The target was a HEAT repeat domain-containing protein from Clostridia.

Target sequence: MPYANWRSVDDMAALRGVRPDMSREELFVVAYNARSGAARRIAVVYLDDPKITRSFALEDCDPMVRRGLARRLTDAKALQQLLEDSDGSVRKAAADTLAKLQQK

Starting nanobody, numbered sequentially along the chain: QVQLQESGGGLVQAGGSLRLSCAASGTISSRSGFGWYRQAPGKQREWVAGIFRSGIKIYADFVKGRFTISRDNAKNTVFLQMNSLKPEDTAVYYCNRQRNGRYGGEDPWGKGTQVTVSS

Backbone model:
């Protein structure tokens, strides 16, 4: 899917278009440009890069993206920042994830 | 809403370098992410590079290693240092903010800055 389409397509079209076998470049295009938060989150999951995951968990405007990615963080410092997130579900996800990391 | 002004383009020989600038104004959080995009004649606009609020940088595969994105958060200014330019880099270059939200309006594009790379 061309870059321009990602900035405009709805969630259903975007979700059908994001696949785990997409190239790293295509996944970056989706993660940085997609209108759909669900598509951005899934692309970040497929990229499987801790630095990128951390950035989207802390900075994405959509709390559903931040919440979903908080559950995948292994960075205790980033999780501690998310305990003060504006969104309650993000705070809860961060607290749960931090507790799991501390059990090891 | 954000207003964007690109500058620094020009004509350069292959192998040369250019430094693009993007001044962002209007109601802006100093925490906004930014990206560079380009459009060659007859082609769709394509993403080139992005920089997060945290300073983490990401690049399209075709420019990795040759271009460096950077920002001055205090001045809401974003830069693209372009080295080892090739004729296929010829395009109008645009900056814009990282896409925000599913339902929010997209910031308007600036006029861009022309980069022409001769062989």
């Amino acid at each position: 899917m061309p870059y321009a389409n990602w900035r405009s397509v709805d969630d259903m079209a975007a979700l059908r278009g994001v696949r785990p076998d997409m190239s790293r470049e295509e996944l970056f295009v989706v993660a940085y440009n997609a209108r759909s938060g669900a598509a951005r989150r899934i692309a970040v999951v497929y990229l499987d890069d801790p630095k990128i995951t951390r950035s989207f968990a802390l900075e994405d405007c959509d709390p559903m993206v931040r919440r979903g990615l908080a559950r995948r963080l292994t960075d205790a410092k980033a999780l501690q920042q998310l305990l003060e997130d504006s969104d309650g579900s993000v705070r809860k996800a961060a607290a749960d994830t931090l507790a799991k990391l501390q059990q090891k | 809403q954000v207003q964007l002004q690109e500058s620094g383009g020009g004509l350069v020989q292959a192998g040369g370098s250019l430094r693009l600038s993007c001044a962002a104004s209007g109601t802006i959080s100093s925490r906004s992410g930014f990206g560079w995009y380009r459009q060659a004649p007859g082609k769709q606009r394509e993403w080139v590079a992005g920089i997060f609020r945290s300073g983490i940088k990401i690049y399209a595969d075709f420019v990795k290693g040759r271009f460096t994105i950077s920002r001055d958060n205090a001045k809401n200014t974003v830069f693209l240092q372009m080295n080892s330019l090739k004729p296929e880099d010829t395009a109008v270059y645009y900056c814009n903010r990282q896409r925000n939200g599913r339902y929010g309006g997209e910031d308007p594009w600036g006029k861009g800055t022309q980069v022409t790379v001769s062989s």

All structures and binding effects described here were predicted by computation, not measured.

My read on the first candidate, Arg53→Ile + Gln98→Arg, was a probable gain in predicted affinity. In CDR3, Gln98 had only rested against target Tyr32. Arg98 kept that contact and added hydrogen bonds to the backbone of target Ala31 and Tyr32, packing against Phe56 and a salt bridge to Asp60, though it lay near the like-charged Arg40. In CDR2, Ile53 held target Glu59 just as arginine had. Arg98 seemed the likelier contributor, but neither replacement was tested alone. This candidate became the parent.

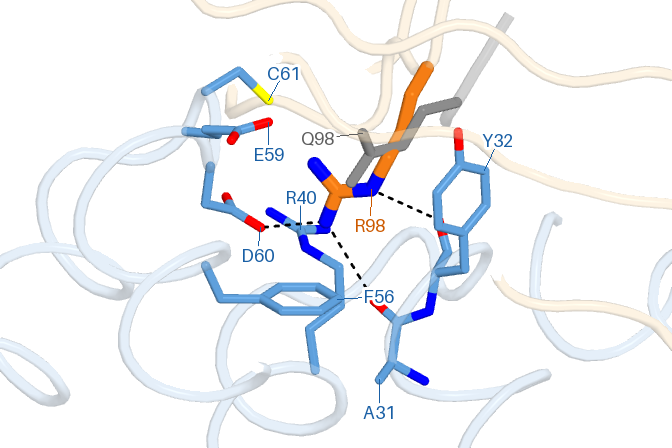
Gln98→Arg beside target Ala31, Tyr32, Arg40, Phe56 and Asp60, with the old side chain gray, the new one orange and the target blue. In every panel, a dashed line is a polar contact in that particular model; the discussion ignores those that don't recur across predictions.

Gly104→Leu rendered the binder less potent in the prediction. This CDR3 glycine had grazed target Arg35, whereas leucine found no steady partner, and CDR2 lost contacts with target Ser55 and Glu59. The loop may have needed glycine's flexibility, and the parent was kept.

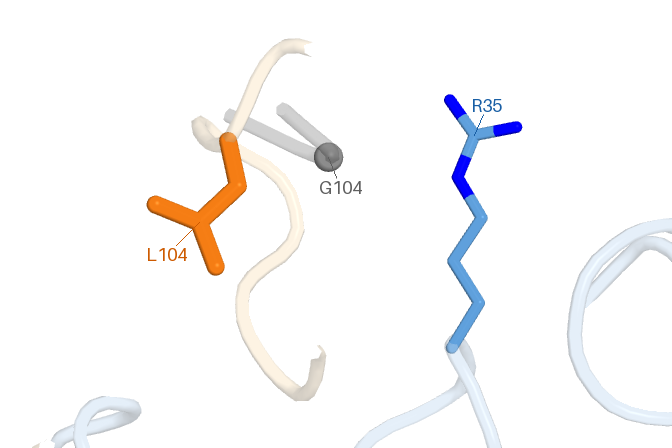
Gly104→Leu near target Arg35.

With Ile56→Leu + Asn100→Ile, the modelled binder was likely better than the parent. In CDR2, Leu56 moved from target Lys51 to Ile52 and Ser55, gaining a hydrophobic neighbor. In CDR3, Ile100 gave up asparagine's hydrogen bonds to target Tyr32 and Arg40 but packed against Arg40 and Cys61. Better nonpolar fit plausibly outweighed the lost bonds, and both replacements were carried forward.

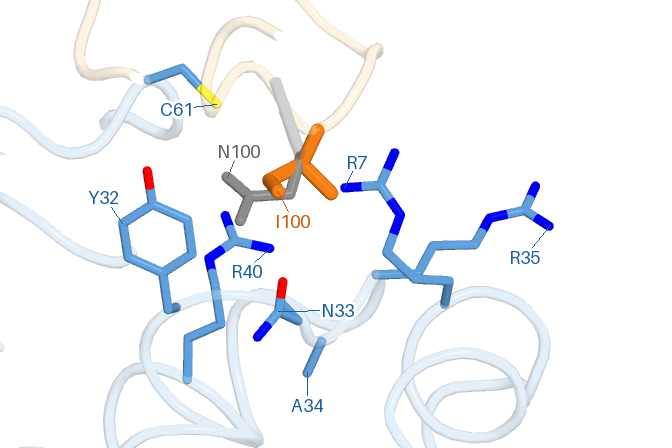
Asn100→Ile among target Tyr32, Arg40 and Cys61.

For Arg31→Gly + Phe34→Val, both in CDR1, the prediction pointed to a loss in affinity. Arg31 had lain against target Glu59 and Arg66 and formed a salt bridge with Asp85, while glycine only brushed Glu59. Val34 preserved the backbone hydrogen bond to target Tyr32. Either the missing arginine contacts or weaker support for the loop from the smaller valine could have been responsible. The parent stayed.

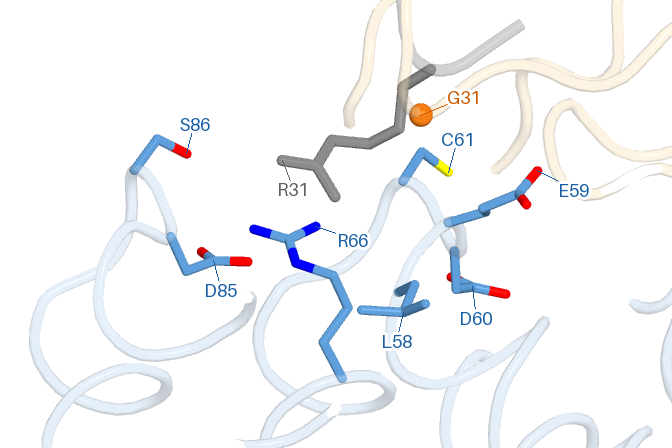
Arg31→Gly near target Glu59, Arg66 and Asp85.

Ser54→Gly + Leu56→Met + Tyr103→Ala made the binder far less potent in the model. Gly54 lost serine's hydrogen bond to target Ser55, and Met56 touched target Ile52 but no longer Ser55. In CDR3, Tyr103 had covered target Cys61, Asp62 and Pro63, whereas alanine scarcely reached Cys61. All three thinned the interface, so no single one could be blamed, and none was kept.

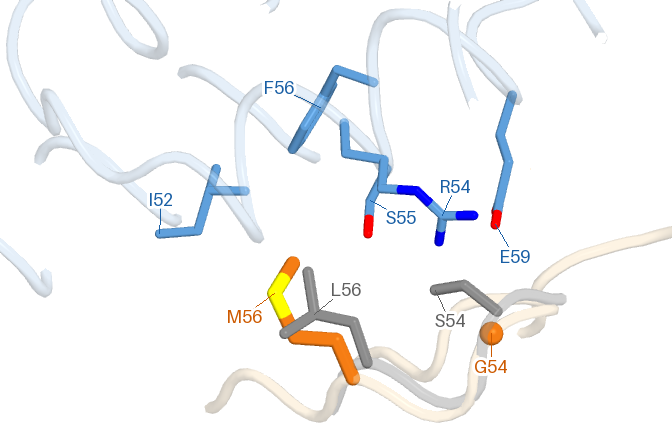
Leu56→Met and Ser54→Gly beside target Ile52, Ser55 and Glu59.

Arg31→Asp + Gly50→Trp + Ile58→Tyr gave what was likely a far poorer binder, with no reliable predicted pose. In the parent's CDR2, Gly50 had sat at the edge of target Tyr32, and Ile58 had packed against Phe28 and Tyr32. Two larger aromatic side chains may have crowded this patch, while Asp31 reversed a charge that had paired with target Asp85. The candidate was dropped.

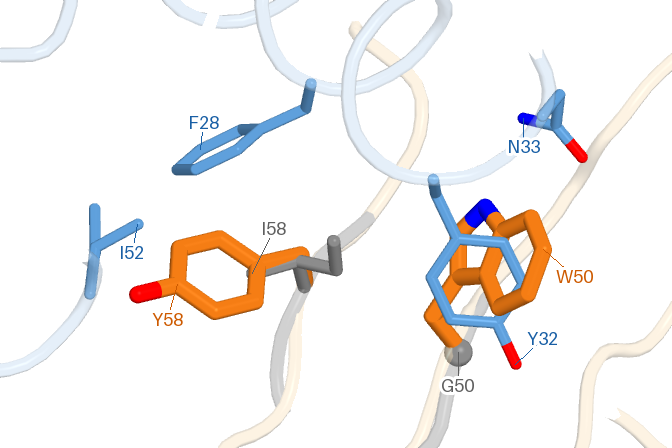
Ile58→Tyr and Gly50→Trp, laid onto the parent's pose, near target Phe28 and Tyr32.

I read Gly33→Ala + Gly105→Asp as a probable gain in computed affinity. Ala33 in CDR1 only skimmed target Tyr32 and Glu59, and position 105 in CDR3 had no steady contact before or after. Binder Ile100 newly touched target Asn33, but the contacts explained little. Replacing glycines may have steadied the loops. This became the parent.

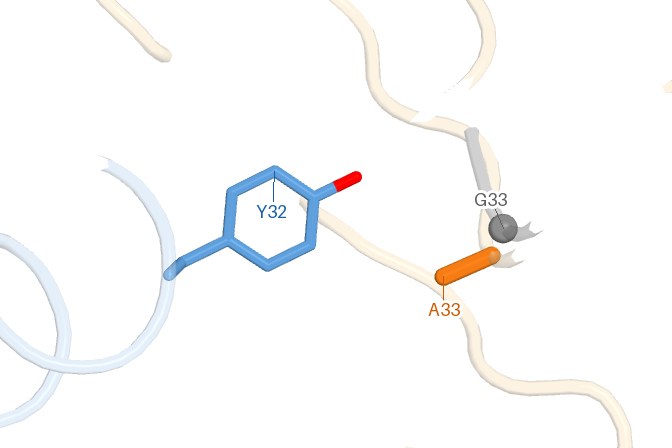
Gly33→Ala near target Tyr32.

Phe34→Trp + Arg98→Leu was predicted to leave the binder far less potent, and the complex could not be placed with confidence. Leucine could supply neither Arg98's salt bridge to target Asp60 nor its side-chain hydrogen bonds to the backbone of Ala31 and Tyr32. The bulky tryptophan might also have disturbed position 34's backbone bond to target Tyr32. Neither was retained.

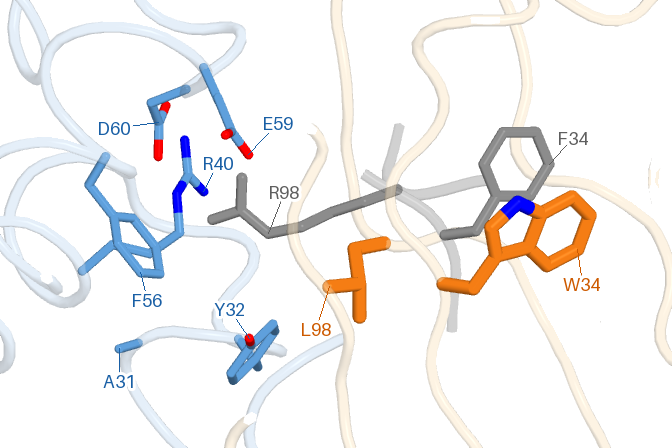
Arg98→Leu and Phe34→Trp near target Ala31, Tyr32, Phe56 and Asp60.

Phe52→Arg in CDR2 yielded a binder expected to be far poorer than the parent. Phenylalanine had nestled among target Tyr32, Ser55, Phe56 and Glu59. Arginine reached the same residues and even formed a salt bridge with Glu59 and a hydrogen bond with Ser55. However, binder Phe34 and Gly35 lost their backbone bonds to target Tyr32, and Arg98 lost its bond to Ala31. A charge in this largely aromatic site apparently cost more than the salt bridge returned, so Phe52 stayed.

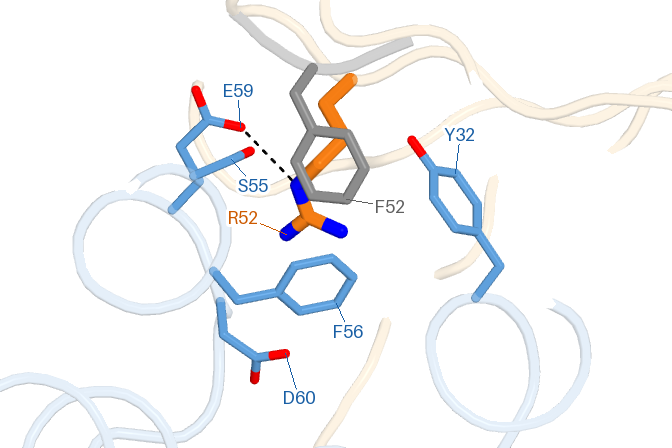
Phe52→Arg among target Tyr32, Ser55, Phe56 and Glu59.

My read on Ile58→Leu was a probable rise in predicted affinity. The side chain kept target Phe28 and exchanged Tyr32 for Phe56, while binder Ser54 gained a hydrogen bond to target Glu59. Since the two isomers are equal in size, leucine's shape presumably fitted the aromatic patch better. It was carried forward.

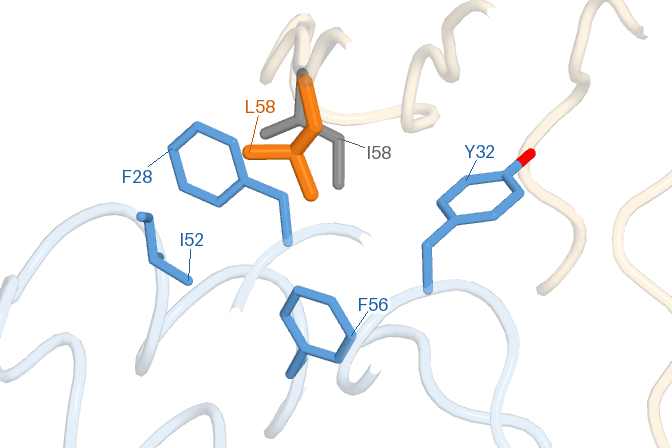
Ile58→Leu beside target Phe28, Tyr32 and Phe56.

Gly35→Val + Gly50→Arg rendered the modelled binder far less potent, with no trustworthy pose. Both glycines had lain by target Tyr32, with Gly35 bonding to it through the backbone. There was probably little room for added side chains around that ring. The parent was unchanged.

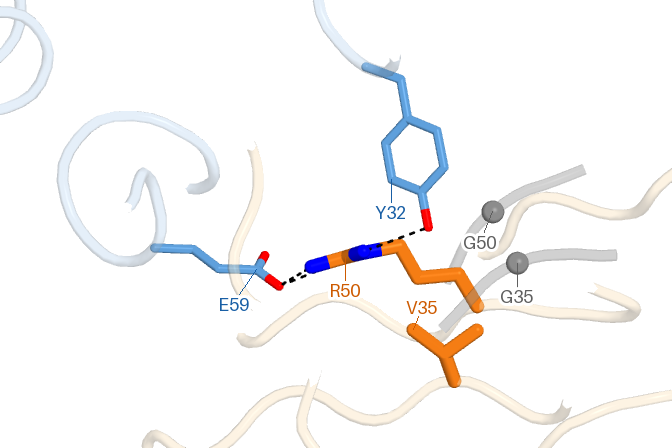
Gly50→Arg and Gly35→Val near target Tyr32 and Glu59.

With Ile53→His + Tyr59→Lys, predicted binding was about on par with the parent. His53 stopped packing against target Glu59 but kept the backbone hydrogen bond, which does not require a particular side chain. Position 59 in CDR2 remained at the fringe of target Glu25 and Phe28, where lysine formed no salt bridge. The pair was not adopted.

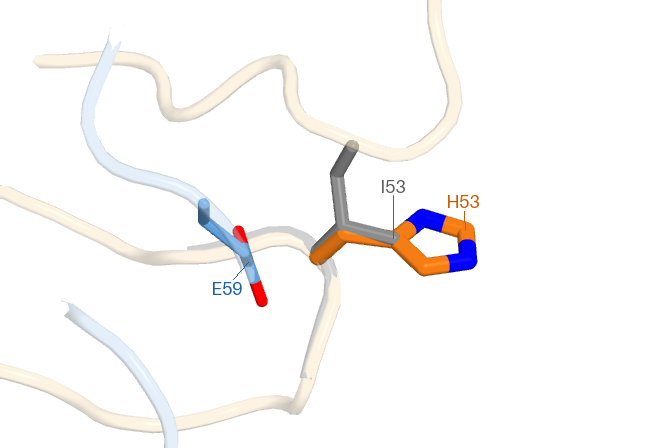
Ile53→His beside target Glu59.

For Arg31→Leu + Leu58→Phe, the model pointed to a large loss in affinity. Arg31 had no steady target contact in this parent, and neither did leucine. Phe58 added target Tyr32 to its contacts with Phe28 and Phe56, while binder Ile53 stopped packing against target Glu59. The ring may have been too bulky despite touching more, though an indirect effect at position 31 could not be excluded. Both were discarded.

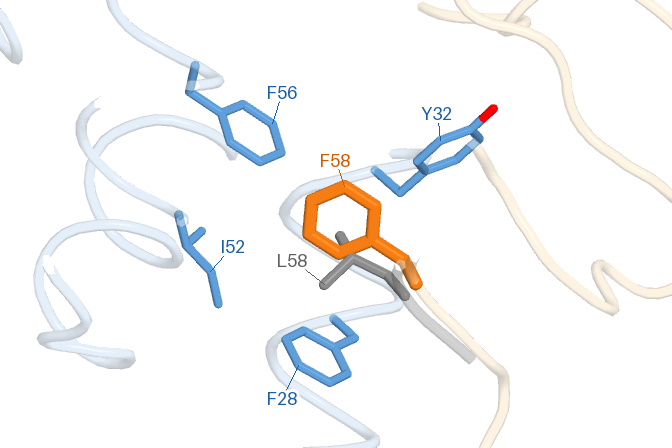
Leu58→Phe among target Phe28, Tyr32 and Phe56.

Phe34→Tyr + Phe52→Leu + Arg102→Asp made the binder more potent in the prediction. Tyr34 kept the backbone bond to target Tyr32. Leu52, still hydrophobic, packed against target Tyr32, Phe56 and Glu59 and also reached Ser55. In CDR3, Asp102 touched target Cys61, where arginine had lacked a steady partner. Binder Arg99 gained hydrogen bonds to the backbone of target Glu59 and Asp60, while Arg98 lost some contacts but also left the like-charged target Arg40. A resettling of CDR3 may have helped, and all three replacements passed into the new parent.

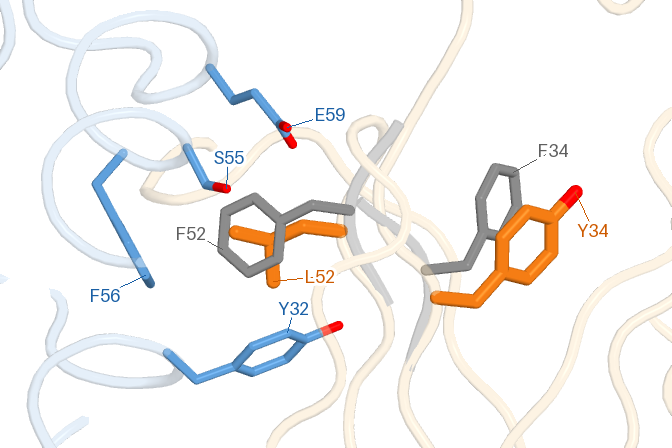
Phe52→Leu and Phe34→Tyr beside target Tyr32, Ser55, Phe56 and Glu59.

Arg99→His in CDR3 produced a binder predicted to be poorer than the parent. Histidine still packed against target Cys61 but lost the hydrogen bonds to the backbone of Glu59 and Asp60. Arginine's reach and hydrogen-bond donors seemed worth its closeness to the like-charged target Arg66, and it was retained.

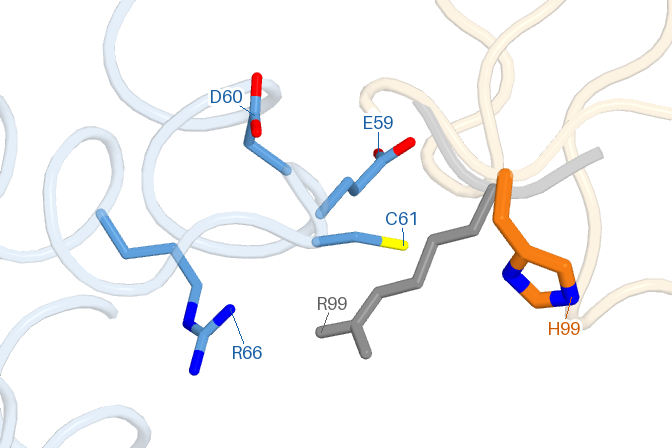
Arg99→His near target Glu59, Asp60, Cys61 and Arg66.

I read Gly35→Ser + Ser54→Ala + Gly101→Leu as a probable steep loss in affinity, with no dependable computed pose. Ala54 lacked the hydroxyl that had bonded to target Ser55 and Glu59. The other replacements added bulk where glycines had approached the target, at Tyr32 for position 35 and at Arg40 and Cys61 for position 101. Their effects could not be separated, and the parent stood.

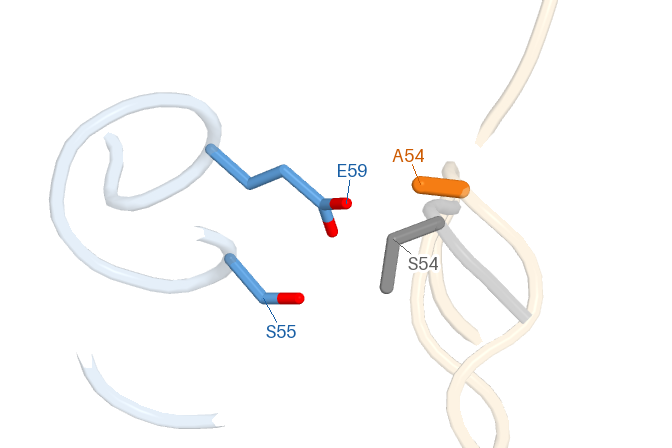
Ser54→Ala beside target Ser55 and Glu59.

Ser54→Thr + Arg99→Pro left the binder less potent in the model. Thr54 preserved serine's hydrogen bonds and added packing against target Ser55 and Glu59. Pro99 lost arginine's bonds to the target backbone and only grazed Cys61, while neighboring Arg98 lost its bond to target Tyr32. Given the histidine result, proline was the likelier cause. Neither was carried forward.

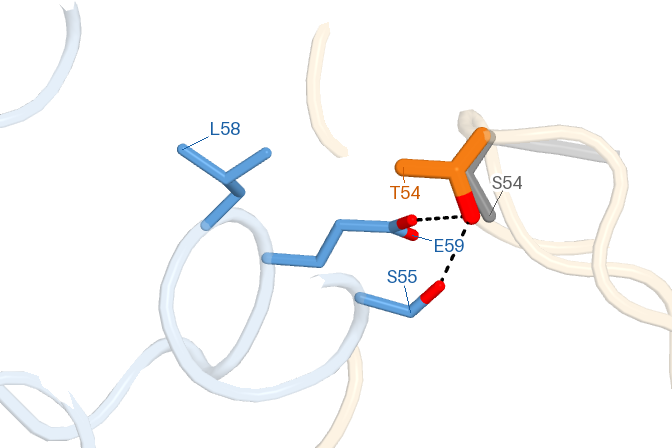
Ser54→Thr beside target Ser55, Leu58 and Glu59.

Ile51→Trp + Leu52→Lys + Ile100→Arg gave a binder expected to be far poorer, with no convincing pose. Leu52 and Ile100 had both packed against target Tyr32 and Phe56, so the candidate brought two charges to that aromatic surface, echoing Phe52→Arg. Trp51 also added bulk where isoleucine had only skirted target Tyr32. The parent was kept.

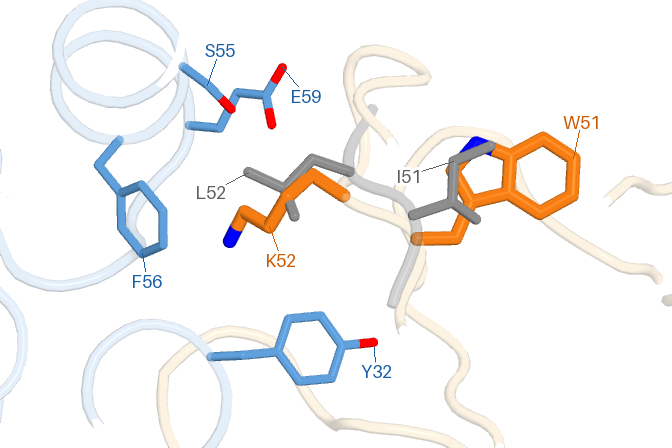
Leu52→Lys and Ile51→Trp near target Tyr32, Ser55, Phe56 and Glu59.

My read on Ile53→Asn + Ser54→His + Glu106→Thr was probably no real difference in predicted affinity. Asn53 kept the backbone bond to target Glu59 but not the packing. His54 lost the bond to target Ser55, yet still bonded to Glu59 and packed against it and target Leu58. Thr106 in CDR3 gave up a salt bridge to target Arg7. Gains and losses may have cancelled, and the parent remained.

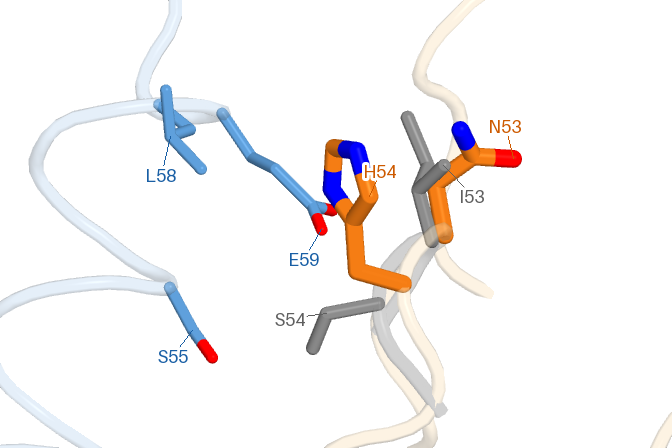
Ser54→His and Ile53→Asn beside target Ser55, Leu58 and Glu59.

The best design overall was the parent established by Phe34→Tyr + Phe52→Leu + Arg102→Asp. It also carried Ala33, Ile53, Leu56, Leu58, Arg98, Ile100 and Asp105, and was predicted to bind far better than the starting nanobody, with a confidently modelled interface.

Final sequence: QVQLQESGGGLVQAGGSLRLSCAASGTISSRSAYGWYRQAPGKQREWVAGILISGLKLYADFVKGRFTISRDNAKNTVFLQMNSLKPEDTAVYYCNRRRIGDYGDEDPWGKGTQVTVSS

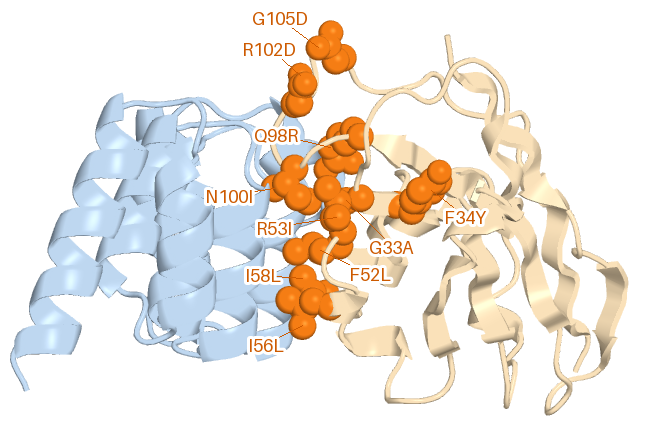
The final complex, with the target pale blue, the binder pale orange and side chains that differ from the start shown as orange spheres.

The predictions favored a binder built around target Tyr32 and the neighboring Phe28, Ile52 and Phe56. Moderately sized hydrophobic side chains suited this surface: leucine at binder positions 52, 56 and 58 and isoleucine at 100, alongside the unchanged framework Trp47. Binder positions 34 and 35 held target Tyr32 through their backbones.

Around that core, the predictions favored polar partners. These were Arg98 for the backbone of target Tyr32, Arg99 for the backbone of Glu59 and Asp60, and a hydrogen-bonding side chain at 54 for Glu59. Binder Tyr103 covered target Arg7, Asn33 and Arg35, while position 53 accepted varied side chains.

The clearest things to avoid, each tested alone, were arginine at 52, histidine at 99 and leucine at 104. Combined replacements also argued against aromatic rings at 58, removing Arg98, and enlarging Gly35 or Gly50. In these models, extra contacts did not ensure better binding, and fit around target Tyr32 appeared to matter more.